A proline on an exposed loop marks this site on a DNA-binding MarR family transcriptional regulator, with a strand and arginine-bearing helices nearby. The binder is a 67-residue minibinder. All structures here are computed, and the effect of each substitution is inferred from predictions, not measurements.

Target: MKATVQIDRKPKPGSSPEEVMYLEMMRTMEALSHRFAQVLKAEDLSSTQYNVLRILRGAPEGLPCGEIGNRMVTRDSDITRLLDRLEKRTLISRCRESKDRRTVWTRITPEGLETLARLDEPVRAAHRERLGHLGIERLHVLTDLLRLARRAPN

Starting binder: MRFMSEKEEKYYVAWAAHVKDPKLRKRLIRLAREAYNAPNRREYRRTMRELRRAFRKAAREFDLYAD

Here is the predicted structure of the unmutated complex.
């Protein structure tokens, strides 16, 4: 399946390469996130809810709310609302076993683990569908360039 | 008297079921059951240290990044 965004327009001579690159990044992320959101819709999850579940699976003993927020891909998440919704669906639980009563610990539930297990391969497949044609070497180069771009130059 | 609740033991067993490495999965389940059945506090603490270490190792299976 081809990518959902197919824009073959060439940059004008003299265009700012930084501005063109930024626009291409935005278009690329729009296409990738749209496909990702479609996959997550099978389990009625938003991308931020999925991110919370992934974080908590990686921390089987649980995490306090602030630490979950610190690990989120997006910084502007309303973590309290996300956790409330996930708990209502029994995908996470608040853990209060003889711990500091001022800190609410959150842990993924068996139901949450099963939800992620059902999504693991579809998510992998969706990313392969969108990006696999680049090949391993180009994906590594692009990953390195993206990491470099996030760091401010001196 | 138990140092770990039945709910906690079931949680650890359910989590372990998702580990692909069968040796690690089996070890996690054994440690969870040992902690649940620990005869005293010293054995519970020893087993929980091993369980926590093994769980952290197993959780790396789901990580896309090193460390």
């Amino acid at each position: 399946m081809k990518a959902t965004v197919q824009i073959d327009r060439k940059p004008k001579p003299g265009s700012s390469p930084e501005e063109v690159m930024y626009l291409e990044m935005m278009r690329t992320m729009e296409a990738l996130s749209h496909r990702f959101a479609q996959v997550l819709k099978a389990e009625d999850l938003s991308s931020t809810q999925y991110n919370v579940l992934r974080i908590l699976r990686g921390a089987p003993e649980g995490l306090p709310c602030g630490e979950i927020g610190n690990r989120m891909v997006t910084r502007d998440s309303d973590i309290t609302r996300l956790l409330d919704r996930l708990e209502k669906r029994t995908l996470i639980s608040r853990c209060r076993e003889s711990k500091d009563r001022r800190t609410v610990w959150t842990r993924i539930t068996p139901e949450g683990l099963e939800t992620l297990a059902r999504l693991d391969e579809p998510v992998r497949a969706a990313h392969r569908e969108r990006l696999g044609h680049l090949g391993i070497e180009r994906l590594h180069v692009l990953t390195d360039l993206l990491r470099l771009a996030r760091r401010a130059p001196n | 008297m138990r140092f770990m609740s039945e709910k906690e033991e079931k949680y650890y067993v359910a989590w372990a079921a998702h580990v692909k490495d069968p040796k690690l999965r089996k070890r996690l389940i054994r440690l969870a059951r040992e902690a649940y059945n620990a005869p005293n506090r010293r054995e519970y603490r020893r087993t929980m240290r091993e369980l926590r270490r093994a769980f952290r190792k197993a959780a790396r299976e789901f990580d896309l990044y090193a460390d």

The binder's first and third helices both meet that proline, the target's Pro60. The starting design is the first running best.

## Variant 1: W15K

W15K, in the binder's first helix, makes the modelled interaction much weaker. Trp15 lies against the target's Pro60 and Leu113, whereas the lysine variant cannot be placed reliably. A flexible, charged chain is probably a poor substitute for a broad ring on this nonpolar patch.

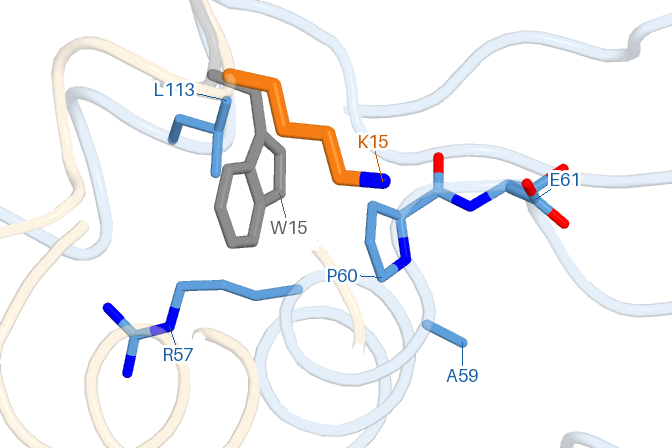
W15K laid onto the earlier design's pose, with the old side chain gray, the new one orange and target residues, including Pro60 and Leu113, blue. Dashes in these pictures mark polar contacts in a single prediction; some don't hold up in repeat predictions, and the text doesn't count them.

## Variant 2: E8Q

With E8Q, also in the first helix, the modelled interaction is essentially unchanged. Glu8 forms a salt bridge with the target's Arg107, which neutral glutamine only grazes. The charge pair seems to contribute little, and the running best keeps Glu8.

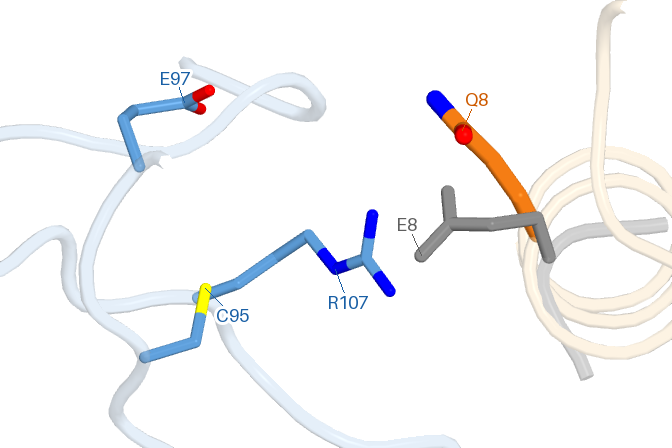
E8Q with target residues Cys95, Glu97 and Arg107.

## Variant 3: W15F

W15F leaves the modelled interaction about level. Phenylalanine covers the target's Pro60 and Leu113 as tryptophan does, suggesting that either aromatic ring serves. Elsewhere, the binder's Tyr11 trades its packing against Pro60 for contacts with target Ile108 and Pro110, and the binder's Arg52 loses its salt bridge to target Glu61. Trp15 stays.

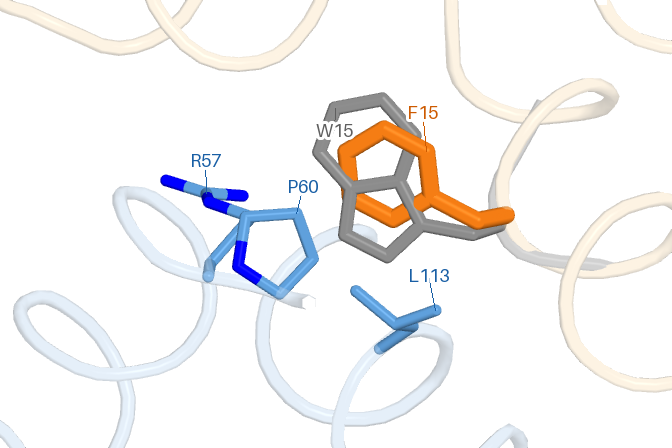
W15F with target residues Arg57, Pro60 and Leu113.

## Variant 4: A14G

The modelled interaction gets weaker with A14G. Ala14, in the first helix, rests its methyl group on the target's Pro110, while glycine makes no lasting contact. Losing that small nonpolar patch may explain the result, as may glycine's tendency to loosen helices.

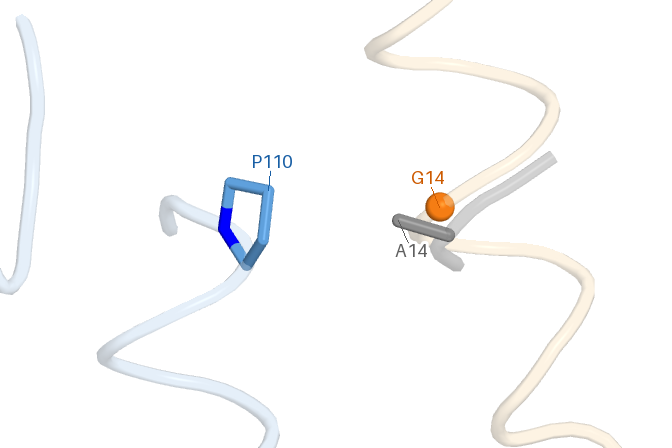
A14G with the target's Pro110.

## Variant 5: A14R

A14R weakens the modelled interaction. Arginine still touches the target's Pro110, but the binder's Tyr11 stops packing against target Pro60 and gains a hydrogen bond to the backbone of target Ile108. The long, charged chain may disturb a fit that suits alanine.

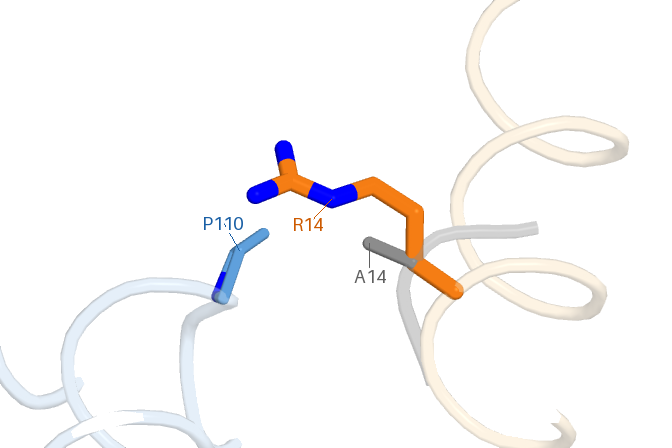
A14R with the target's Pro110.

## Variant 6: K20G

K20G, in a binder loop, makes no appreciable difference to the modelled interaction. Lys20 sits near the target's Arg124, another positive charge, and glycine removes that encounter without forming a stable contact. Any repulsion seems minor or offset, and Lys20 remains.

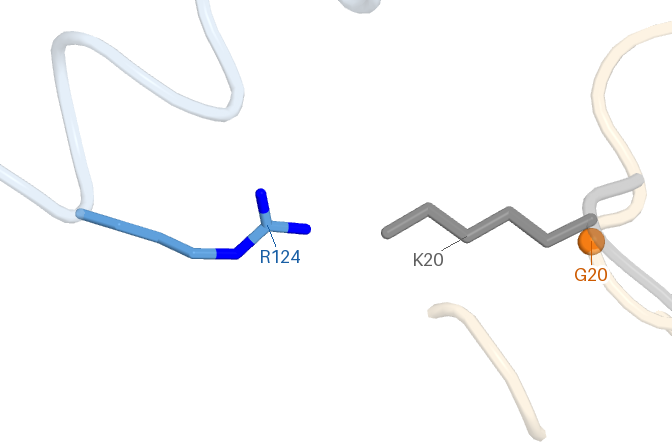
K20G with the target's Arg124.

## Variant 7: Y12F

With Y12F, the modelled interaction gets stronger. Tyr12, in the first helix, only brushes the target's Glu61, and phenylalanine, which lacks the hydroxyl, has no consistent target contact. The contacts do not explain the gain. This variant becomes the running best, carrying Phe12 forward.

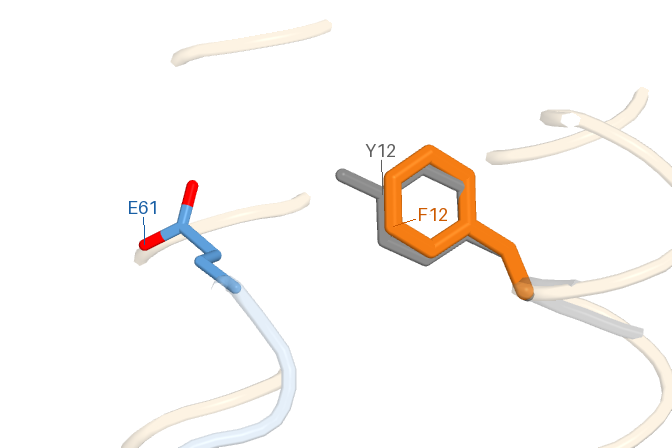
Y12F with the target's Glu61.

## Variant 8: A14N

A14N gives a weaker modelled interaction than the running best. Asparagine keeps the contact with the target's Pro110, but the binder's His18 loses touch with target Glu114. Taken with glycine and arginine, this suggests that position 14 suits a small, nonpolar, helix-favoring residue.

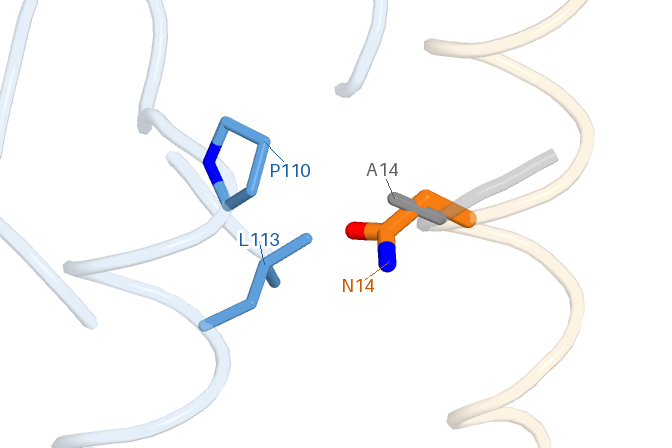
A14N with target residues Pro110 and Leu113.

## Variant 9: F55L

F55L, in the binder's third helix, strengthens the modelled interaction. Both phenylalanine and leucine sit against the target's Pro60. The smaller, branched side chain may fit the loop more comfortably, though the unchanged contact cannot establish that. Leu55 joins Phe12 in the new running best.

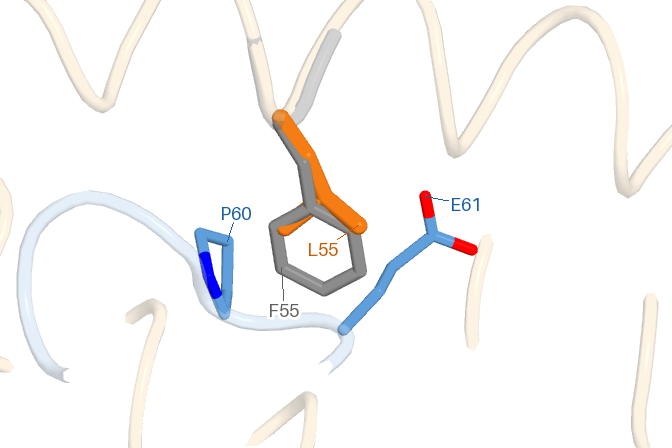
F55L with target residues Pro60 and Glu61.

## Variant 10: F62E

The modelled interaction weakens sharply with F62E. Phe62, in the third helix, lies against the target's Arg57, but glutamate holds no contact despite its complementary charge. New salt bridges link the binder's Arg56 to target Glu61, and its Asp63 to target Arg54 and Arg57. They apparently cannot make up for the ring.

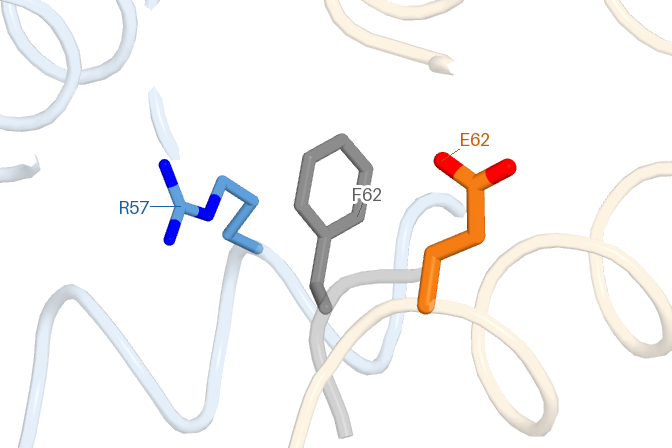
F62E with the target's Arg57.

## Variant 11: Y11Q

Y11Q makes the modelled interaction weaker. Tyr11, in the first helix, hydrogen-bonds to the backbone of the target's Pro60 and nestles against both Pro60 and Arg107. Glutamine touches and hydrogen-bonds to Arg107 but lets go of Pro60. Bridging the target's loop and strand seems to matter.

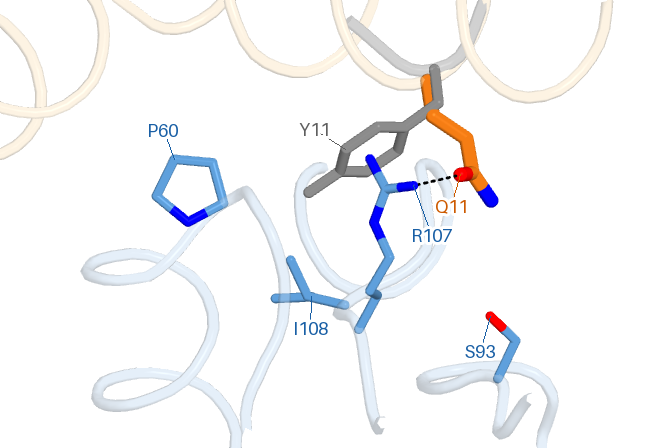
Y11Q with target residues Pro60, Ser93, Arg107 and Ile108.

## Variant 12: W15V

W15V leaves the modelled interaction far weaker. In the running best, Trp15 covers the target's Pro60 and Leu113 and also hydrogen-bonds to the backbone of target Arg57. Valine reaches only Leu113, and the binder's Tyr11 shifts its packing from Pro60 to target Pro110. Since phenylalanine was tolerated earlier, lost coverage is a likelier cause than the lost hydrogen bond. Being nonpolar appears insufficient here.

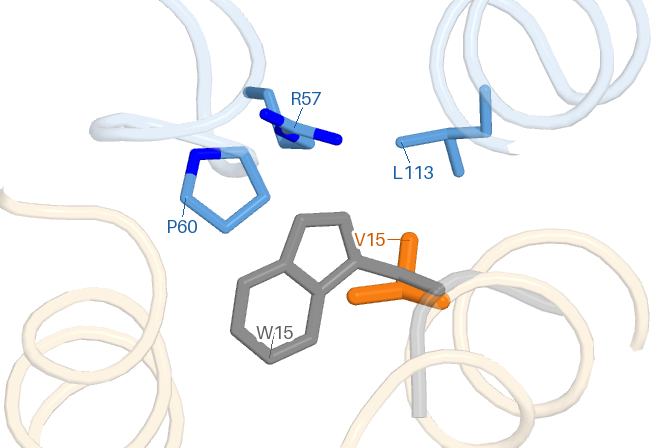
W15V with target residues Arg57, Pro60 and Leu113.

## Variant 13: Y11E

Y11E greatly weakens the modelled interaction. Glutamate forms a salt bridge with the target's Arg107 and touches target Pro110, but gives up tyrosine's hold on Pro60. The binder's Phe12 now meets Arg107, while its Glu8 loses the salt bridge there. The variant thus seems to swap one charge pair for another while sacrificing the link to the loop.

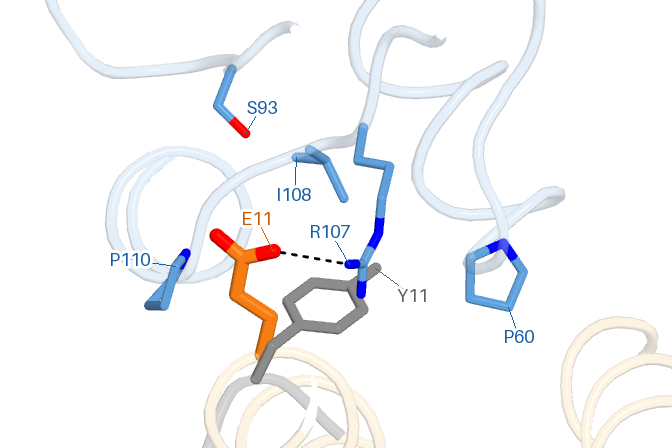
Y11E with target residues Pro60, Ser93, Arg107, Ile108 and Pro110.

## Variant 14: Y11F

With Y11F, the modelled interaction gets much weaker. Phenylalanine still touches the target's Pro60 and gains Ile108 and Pro110, but loses Arg107 and the hydrogen bond to the Pro60 backbone. The binder's Phe62 also gains a backbone hydrogen bond with target Arg54. Every replacement for Tyr11 loses the bond to Pro60, suggesting that the hydroxyl anchors the ring, although that alone does not explain why glutamine costs less.

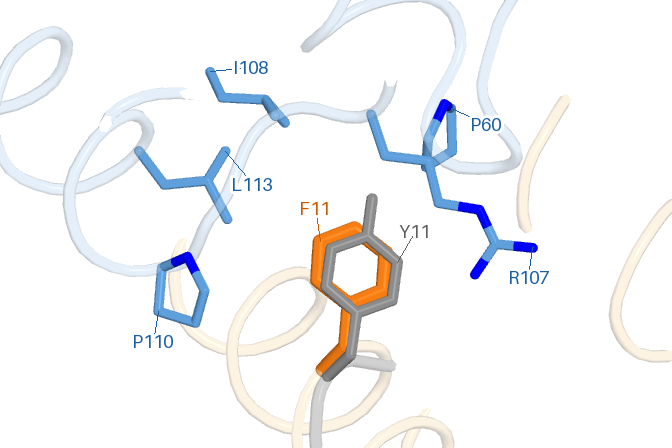
Y11F with target residues Pro60, Arg107, Ile108, Pro110 and Leu113.

## Variant 15: F62K

F62K produces a far weaker modelled interaction. Lysine puts a positive charge beside the target's Arg57, where the phenylalanine ring lay, and the binder's Arg56 gains a salt bridge to target Glu61. Repulsion may contribute, but glutamate also fares badly, so the likelier shared cause is the missing ring, whose flat face suits an arginine side chain.

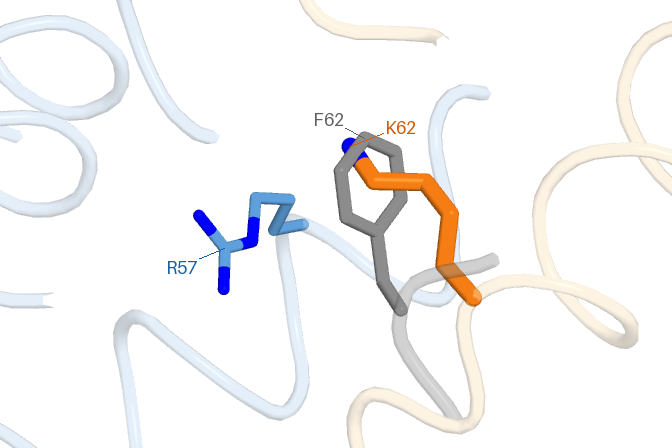
F62K with the target's Arg57.

## Variant 16: A59H

A59H, in the third helix, makes the modelled interaction markedly weaker. Like alanine, histidine contacts the target's Gly58, and the binder's Tyr65 newly meets target Arg54. The contacts show no clear loss. Because glycine lets a partner come close to the backbone, histidine may simply be too bulky.

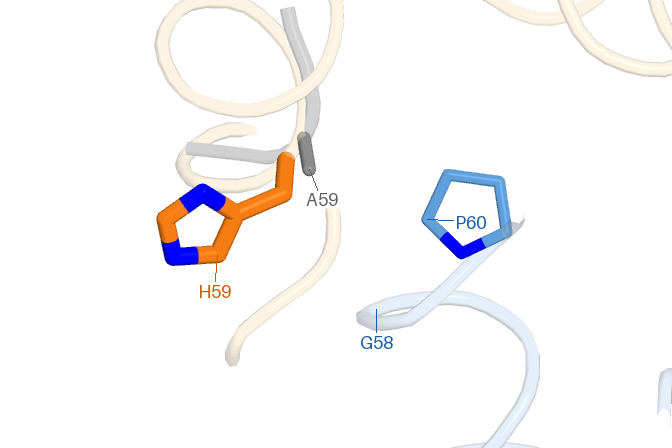
A59H with target residues Gly58 and Pro60.

## What this target wants

The best design overall is variant 9, carrying Y12F/F55L. Its modelled interaction is much stronger than the starting design's, and its interface is predicted with confidence.

Final binder: MRFMSEKEEKYFVAWAAHVKDPKLRKRLIRLAREAYNAPNRREYRRTMRELRRALRKAAREFDLYAD

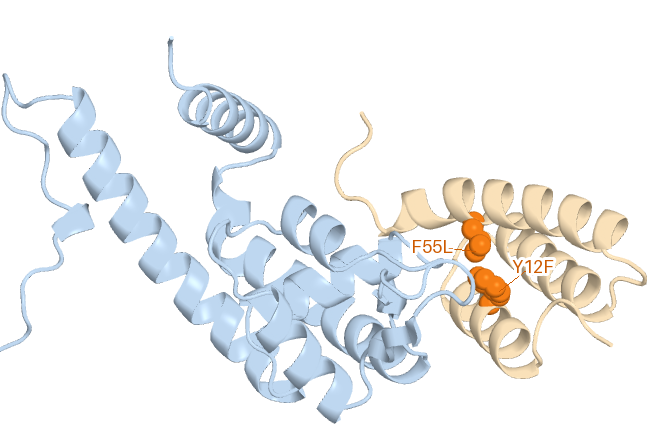
The whole final complex, with the target pale blue, the binder pale orange and the side chains that differ from the start as orange spheres.

The predictions favor a binder that surrounds the target's Pro60 with well-fitted side chains. Binder position 11 prefers tyrosine, which hydrogen-bonds to the Pro60 backbone and reaches Arg107. Position 15 calls for an aromatic ring spanning Pro60 and Leu113, and position 62 for phenylalanine against Arg57. Alanine is preferred at 14, facing Pro110, and at 59, facing Gly58. Leucine does better than phenylalanine at 55, and phenylalanine better than tyrosine at 12, for reasons the contacts leave open.

The charges on the binder's Glu8 and Lys20 appear dispensable. The predictions argue against enlarging either alanine, putting glycine at 14, shrinking position 15 to valine or removing the hydroxyl of Tyr11. They also disfavor charged residues in place of the rings at 11, 15 and 62, even when new salt bridges form.